A proline in an exposed loop marked this site on the HTH-type transcriptional regulator MhqR, and aromatic side chains of the starting nanobody gathered around it. Nearby helices and a short strand offered a mix of nonpolar and charged groups, many of them acidic.

Target sequence: MKPRWLTAEEQRTWRAYRDLSLLLEDTLDQQLRHDAGLSHLYYSVLVFLSEAPDRRLRMTDLAEQLKVARSRLTYVIGRMVGEGWVCREGNSGDKRGQLAVLTDVGMAVLENAAPGHAATVRATVFDRLTPEQVHAFGEACETILAGLTDPDGPITNPPWRR

Starting nanobody: QWQLVESGGGLVQAGGSLRLSCTASGFSIFLFTMAWYRQTAGNEREWVAFIYSLGLKDYAKSVKGRFTISRDNAKNTVYLQMNSLKPEDTAVYYCATKEPFYSYPNPTHWGQGTPVTVSS

Predicted structure:
């Protein structure tokens, strides 16, 4: 049985997206480390908590949103607790119910880092695109994300998870 | 101008159900974290439920198992299905979202509220 390979144009687009995603992540991580002393993962934790109700999320929800293993998130949160940026609430014996809570110090760290980070996103992505390209890129991303987040779709519930 | 408008509140007997709706205008709720809060007289608003931009949901302990948050991106609407209602669920219910952090500052946008009364 032969797989249905990507067309020549699809392959070019896929390679551009793959390389974009790798290089953009590296660029944003290096910018945050240089300007704010934060990895991109630490910054993302601060952002998700700042957007959550009462600046808190269950550890399990936070790991799921960031697409990182629970053990890696536990390590990262432990480091951020040591810095005073985050604290834990809830039953320490059941980590599934434990909350990560953004402190005022952590919010200040995020607020200080955010302008330089936003400027980097603008310079590397949006300043390089026409308004039409921004719209088309957004539509493509949203279409793909809708498929990835469909709870009944083949991507979200693939045969090997059934 | 971003607006959130709640509907579906009313009077219901304990053990009953209501479905609240929150329709957004001026922005698309796709990729936003949307939340329900409630407020009783003389108290601060308290969080009830939220749905993450990518569909993951979470609930306050007091409502978990009884309330369900959902959304319909095509209708730009978020729902709160409230089952097994108790008198202590009586409150004004608010829909809310924060602007994404890349739009600093990132204020919370609130709806006008819809009152829910649960009689014993």
């Amino acid at each position: 049985m032969k797989p249905r390979w990507l067309t020549a144009e699809e392959q070019r687009t896929w390679r551009a997206y793959r390389d974009l995603s790798l290089l953009l992540e590296d660029t944003l991580d290096q910018q945050l480390r240089h300007d704010a002393g934060l990895s991109h993962l630490y910054y993302s934790v601060l952002v998700f908590l700042s957007e959550a109700p009462d600046r808190r999320l269950r550890m399990t929800d936070l790991a799921e949103q960031l697409k990182v293993a629970r053990s890696r998130l536990t390590y990262v949160i432990g480091r951020m607790v040591g810095e005073g940026w985050v604290c834990r609430e809830g039953n320490s014996g059941d980590k599934r119910g434990q909350l990560a809570v953004l402190t005022d110090v952590g919010m200040a760290v995020l607020e200080n880092a955010a302008p330089g980070h936003a400027a980097t996103v603008r310079a590397t992505v949006f300043d390089r695109l026409t308004p039409e390209q921004v719209h088309a890129f957004g539509e493509a991303c949203e279409t793909i994300l809708a498929g990835l987040t469909d709870p009944d779709g083949p991507i979200t519930n693939p045969p090997w998870r059934r | 101008q971003w607006q959130l408008v709640e509907s579906g509140g009313g009077l219901v007997q304990a053990g009953g159900s209501l479905r609240l709706s929150c329709t957004a205008s001026g922005f698309s709720i796709f990729l936003f974290t949307m939340a329900w809060y409630r407020q009783t007289a003389g108290n601060e608003r308290e969080w009830v439920a939220f749905i993450y931009s990518l569909g993951l949901k979470d609930y306050a302990k007091s409502v978990k198992g009884r309330f369900t948050i959902s959304r319909d991106n095509a209708k730009n609407t978020v729902y709160l299905q409230m089952n097994s209602l108790k008198p202590e669920d009586t409150a004004v219910y608010y829909c809310a979202t924060k602007e994404p952090f890349y739009s600093y500052p990132n204020p919370t946008h609130w709806g006008q509220g819809t009152p829910v009364t649960v009689s014993s």

Every structure and outcome here came from prediction, and no affinity was measured. Residues are numbered sequentially along each chain, without an antibody scheme, which makes the target's proline Pro53. All substitutions were in the binder, and each variant was built on and compared with the incumbent, the best design up to that point.

## Variant 1: P100M

Pro100 in CDR3 only grazed the target's Glu51. With methionine there, predicted binding was essentially unchanged. Met100 brushed the target's Val47 and Glu51, while the binder's Phe101 lost its backbone hydrogen bond to Glu51. The longer side chain apparently found little to grip, and proline stayed.

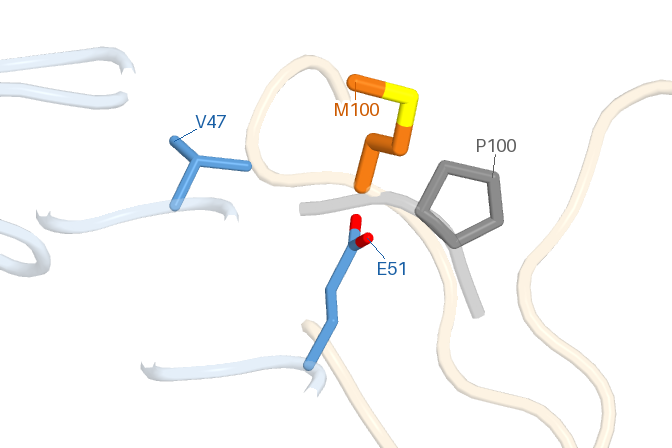
P100M, with the old side chain in gray, the new one in orange and target residues Val47 and Glu51 in blue. In every panel, a dashed line is a polar contact in that particular model; only those that persist from model to model count as bonds in the text.

## Variant 2: K98Y

Lys98 in CDR3 lay against the target's Ser50 and Glu51. Tyrosine was predicted to impair binding severely and was dropped. The variant could not be placed reliably on the target. A rigid ring may fit poorly where a flexible chain had lain.

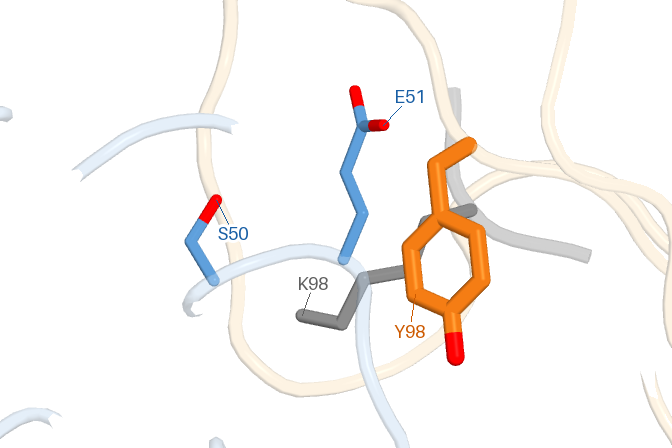
K98Y beside target residues Ser50 and Glu51.

## Variant 3: F101G/N106G

In CDR3, Phe101 rested on the target's Val47, Met107, Leu110, Glu111 and Ala114, while Asn106 skimmed Ser50 and Glu51. The two glycines were predicted to weaken binding greatly, so the incumbent stood. No dependable model of the complex emerged. Uncovering a largely nonpolar patch and loosening the loop were both plausible causes.

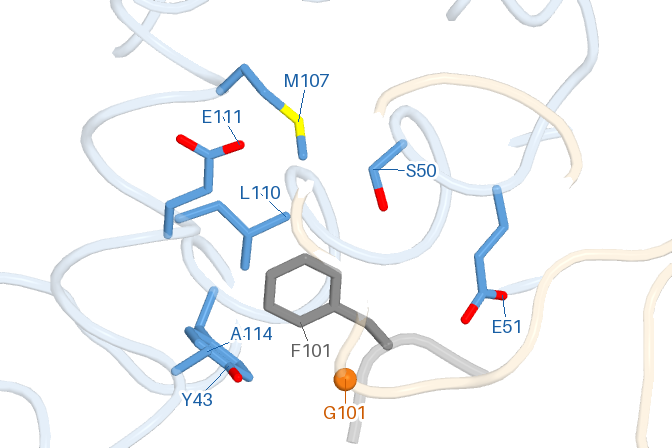
F101G with target residues including Met107, Leu110, Glu111 and Ala114.

## Variant 4: Y102G/Y104K

The CDR3 residues Tyr102 and Tyr104 met the target's His117 and Glu111, respectively. Replacing both was predicted to impair binding, and the tyrosines were retained. Gly102 scarcely reached the target's Ala118, and Lys104 found no lasting partner despite the acid nearby. Lost ring packing probably mattered, though the share of each position was unresolved.

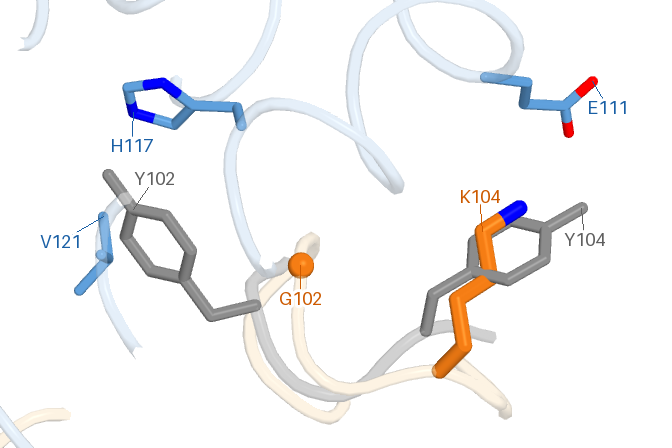
Y102G/Y104K near target residues Glu111, His117 and Val121.

## Variant 5: F30S/F101P

Phe30 in CDR1 leaned on the target's Glu142 and Leu145, and Phe101 covered the patch around the target's Leu110. This pair was predicted to weaken binding and was set aside. Its placement was too uncertain to read contacts from. Serine offers little nonpolar surface and proline restricts the backbone, so either could have been responsible.

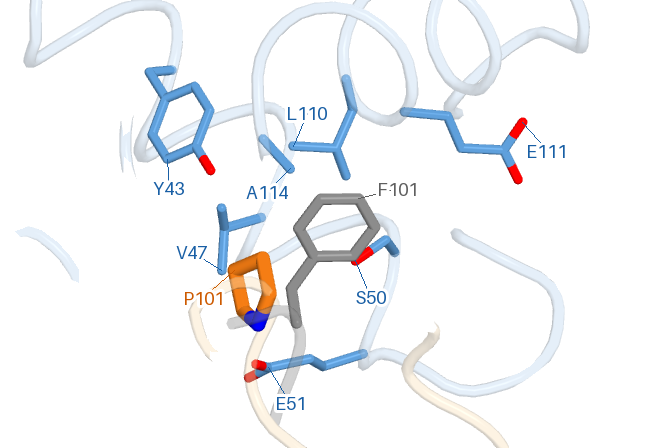
F101P facing target residues including Val47, Glu51, Leu110 and Ala114.

## Variant 6: Y52R/L56F

In CDR2, Tyr52 contacted the target's Leu57 and Gln65, and Leu56 its Asp61 and Glu64. The substitutions left predicted binding about level and were not adopted. Arg52 formed a salt bridge with the target's Glu51, hydrogen-bonded to Gln65 and touched Phe48. Phe56 lay on the target's Asp61 and Gln65. These gains may have been offset, since position 52 no longer covered Leu57 and the binder's Lys98 came away from Glu51.

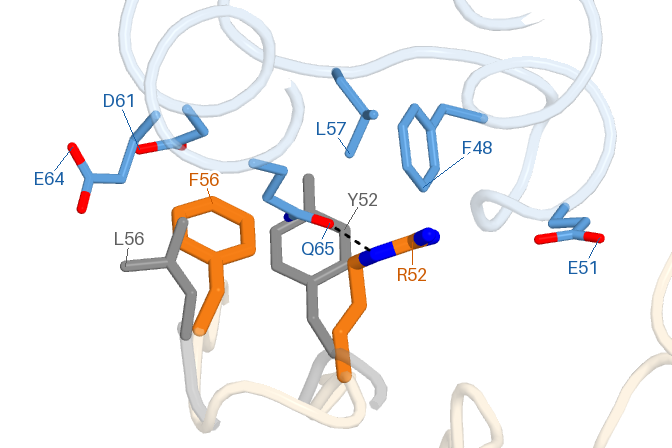
Y52R/L56F among target residues Phe48, Glu51, Leu57, Asp61, Glu64 and Gln65.

## Variant 7: Y52L

Tyr52, lying across the target's Leu57 and Gln65, was next replaced alone. Leucine was predicted to improve binding, and this variant became the incumbent. Leu52 kept both partners. The binder's Ser53 gained a hydrogen bond to Gln65 and its Leu54 settled against the same residue, although Lys98 lost its packing with the target's Glu51. A more compact nonpolar side chain may have let CDR2 sit closer.

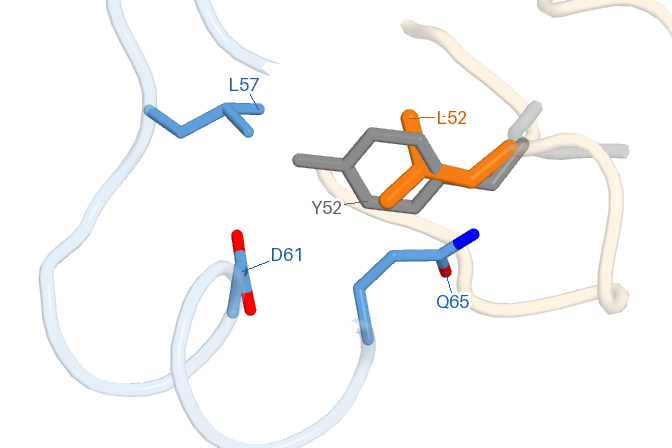
Y52L with target residues Leu57, Asp61 and Gln65.

## Variant 8: F30R/A35R

In the incumbent's CDR1, Phe30 touched the target's Glu142, Leu145 and Ala146, and Ala35 just reached Pro53. The arginines were predicted to weaken binding sharply, and neither was kept. No trustworthy bound arrangement was found. Arginine could have spoiled nonpolar packing at position 30, crowded the target's proline from position 35, or both.

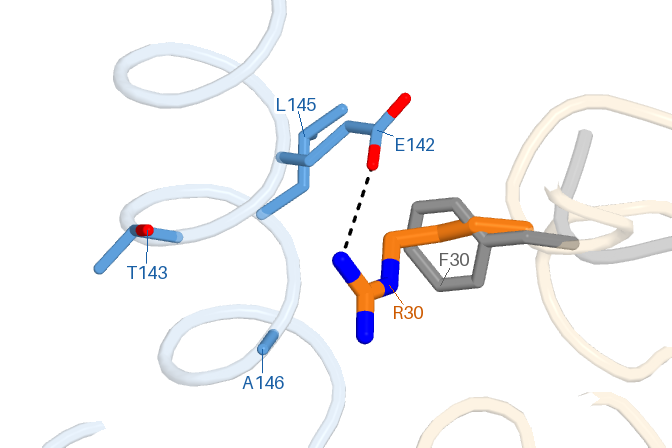
F30R beside target residues Glu142, Thr143, Leu145 and Ala146.

## Variant 9: K98Q

Lys98 now hydrogen-bonded to the backbone of the target's Ser50 and sat near the like charge of its Arg55. Glutamine made no appreciable difference to predicted binding, so lysine remained. Gln98 rested against the target's Glu51. Relief of repulsion perhaps balanced the lost hydrogen bond. Taken with K98Y, this suggested that a slim, flexible chain mattered more here than charge.

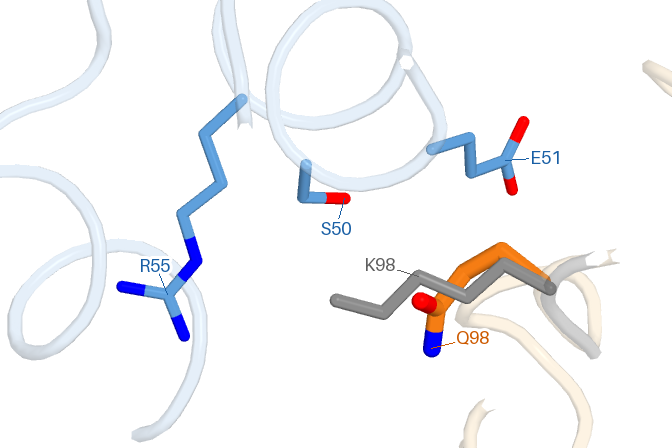
K98Q near target residues Ser50, Glu51 and Arg55.

## Variant 10: F50V/S53L

In CDR2, Phe50 spanned the target's Pro53 and Leu57, and Ser53 hydrogen-bonded to its Gln65. Together the substitutions were predicted to strengthen binding, and both were carried forward. Val50 still met the proline, while Leu53 gave up the hydrogen bond and reached the target's Phe48. The binder's Lys98 switched from hydrogen bonding to packing with the target's Ser50. The benefit could have come from the new nonpolar contact, reduced bulk at binder position 50, or both.

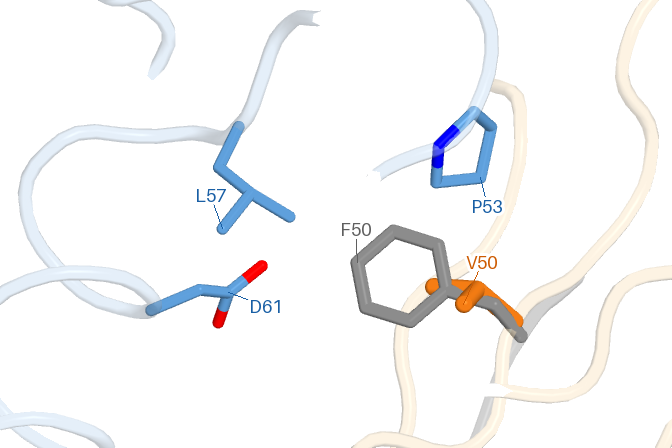
F50V with target residues Pro53, Leu57 and Asp61.

## Variant 11: Y104F/N106G

Tyr104 lay on the target's Glu111, and Asn106 lightly touched its Met107. This combination was predicted to impair binding heavily and was discarded. The modelled complex was too uncertain to supply an explanation. Both variants containing N106G had fared badly, hinting that asparagine supported the shape of CDR3, but loss of the tyrosine hydroxyl could not be excluded.

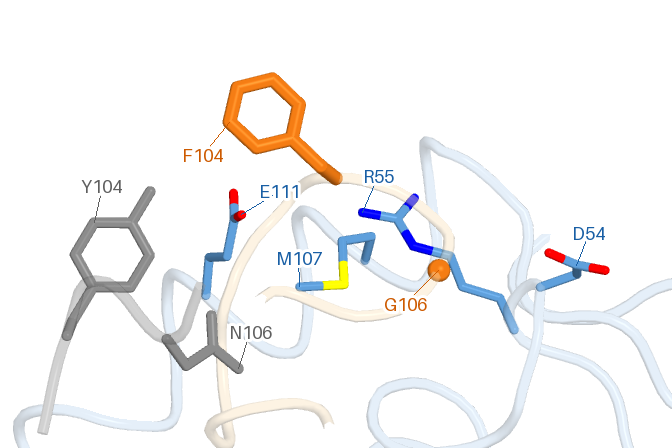
Y104F/N106G laid onto the earlier design's pose, with target residues Asp54, Arg55, Met107 and Glu111.

## Variant 12: L52T

Leu52 sat against the target's Leu57 and Gln65. Threonine alone was predicted to weaken binding greatly, leaving the incumbent in place. Thr52 hydrogen-bonded to Gln65 but no longer covered Leu57. The framework's Tyr37 also lost its packing with the target's Pro53 and its hydrogen bonds to Asp54. New hydrogen bonds from the binder's Ser28 and Phe101 to the target's Glu142 and Glu51, respectively, did not compensate. Leucine's nonpolar reach seemed to help seat the wider interface.

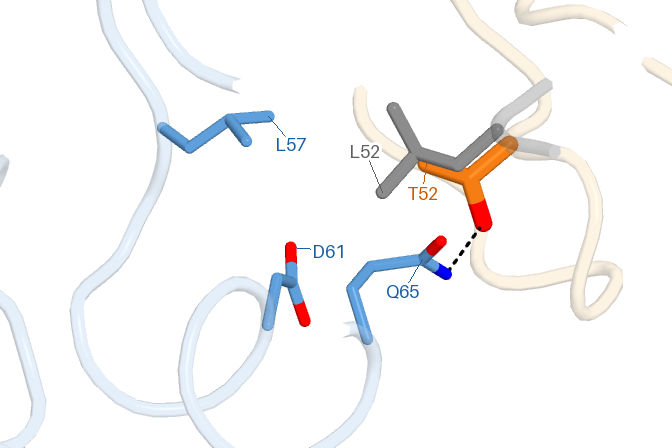
L52T beside target residues Leu57, Asp61 and Gln65.

## Variant 13: L52N/Y104R

Leu52 bridged the target's Leu57 and Gln65, and Tyr104 met its Glu111. Predicted binding weakened steeply with this pair, which was not retained. Arg104 still lay against Glu111, but Asn52 held only Gln65, and the binder's Tyr37 again lost its hold on the target's Pro53 and Asp54. The resemblance to L52T pointed toward the short polar residue at position 52, without clearing the arginine.

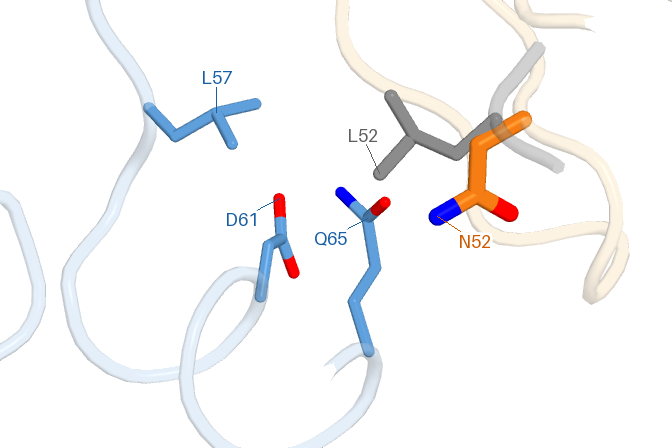
L52N near target residues Leu57, Asp61 and Gln65.

## Variant 14: L52T/Y59N

Leu52, on the target's Leu57 and Gln65, was replaced along with CDR2's Tyr59, whose backbone hydrogen-bonded to the target's Arg58. The variant was predicted to impair binding severely, and the incumbent held. Thr52 touched and hydrogen-bonded to Gln65, while Asn59 had no persistent contact. Elsewhere in the binder, Tyr37 lost its bonds to the target's Asp54 and Leu54 left the target's Thr149, though Ser28 and Leu53 gained contacts. Since L52T alone had caused a large predicted loss, the effect of Y59N remained unclear.

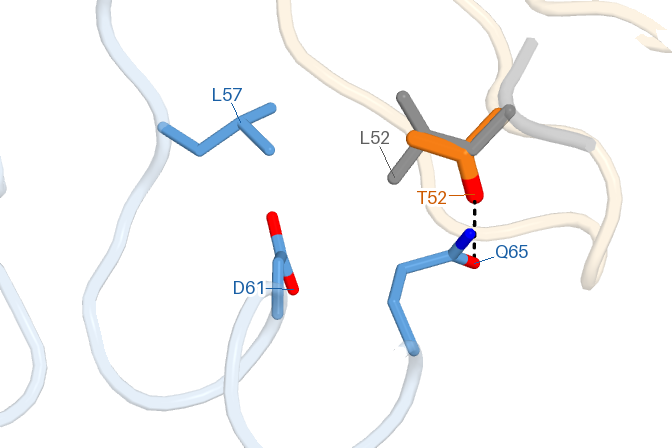
L52T, from the double substitution, with target residues Leu57, Asp61 and Gln65.

## Variant 15: L53Q/F101I

Leu53 rested on the target's Phe48, and Phe101 on its Ser50, Met107, Leu110, Glu111 and Ala114. The pair was predicted to improve binding and became the incumbent. Gln53 only brushed the target's Phe48 and Gln65, while Ile101 kept Leu110 and Ala114. These sparser contacts did not explain the gain. Isoleucine may have suited the nonpolar center of the patch, but neither substitution was tested alone.

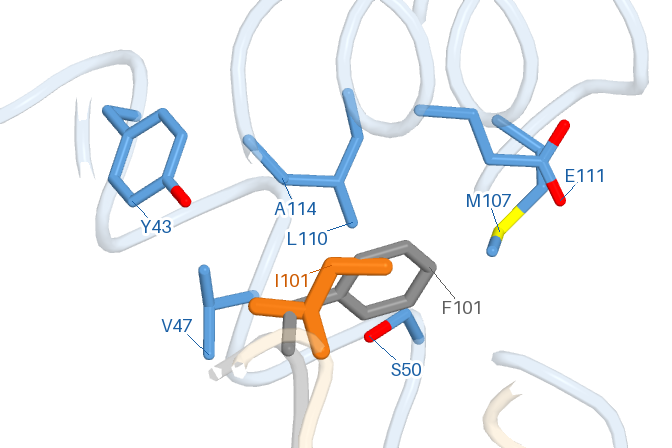
F101I among target residues including Met107, Leu110, Glu111 and Ala114.

## The best design and the target's preferences

The best design carried F50V/Y52L/S53Q/F101I relative to the start. Together these were predicted to strengthen binding greatly, and the interface was modelled with confidence.

Final sequence: QWQLVESGGGLVQAGGSLRLSCTASGFSIFLFTMAWYRQTAGNEREWVAVILQLGLKDYAKSVKGRFTISRDNAKNTVYLQMNSLKPEDTAVYYCATKEPIYSYPNPTHWGQGTPVTVSS

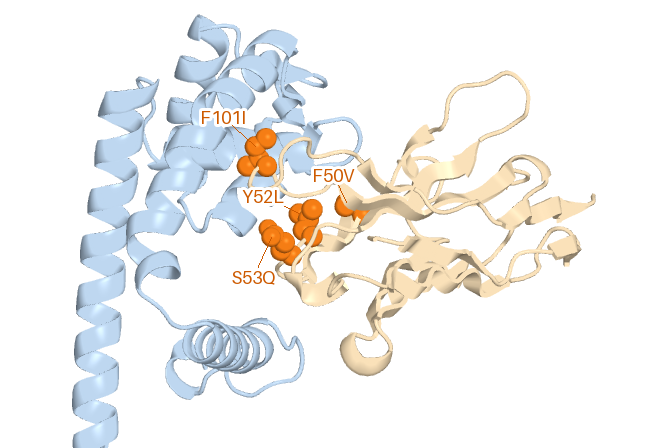
The whole final complex, with the target in pale blue, the binder in pale orange and side chains that differ from the start as orange spheres.

The predictions favored a binder that surrounded the target's Pro53 with Ala35, Tyr37, Trp47 and Val50, with Tyr37 also hydrogen-bonding to the target's Asp54. The clearest preference was for leucine at binder position 52, over the target's Leu57 and Gln65, where it outranked both bulkier tyrosine and shorter, polar threonine. The binder's Leu54 and Leu56 also met Gln65, and its Asp58, never varied, formed a salt bridge with the target's Arg58.

In CDR3, the models favored flexible lysine or glutamine at position 98. Paired substitutions gave more tentative support to a hydrophobic residue at 101 over the target's Leu110 and Ala114, and to aromatic rings at 102 and at CDR1 position 30, against the target's His117 and Leu145, respectively.

The predictions argued against short polar residues at binder position 52, tyrosine at 98 and, less certainly, new glycines in CDR3. Although the site was rich in acids, no variant that added arginine or lysine was predicted to improve binding, and extra hydrogen bonds did not make up for lost nonpolar packing at position 52.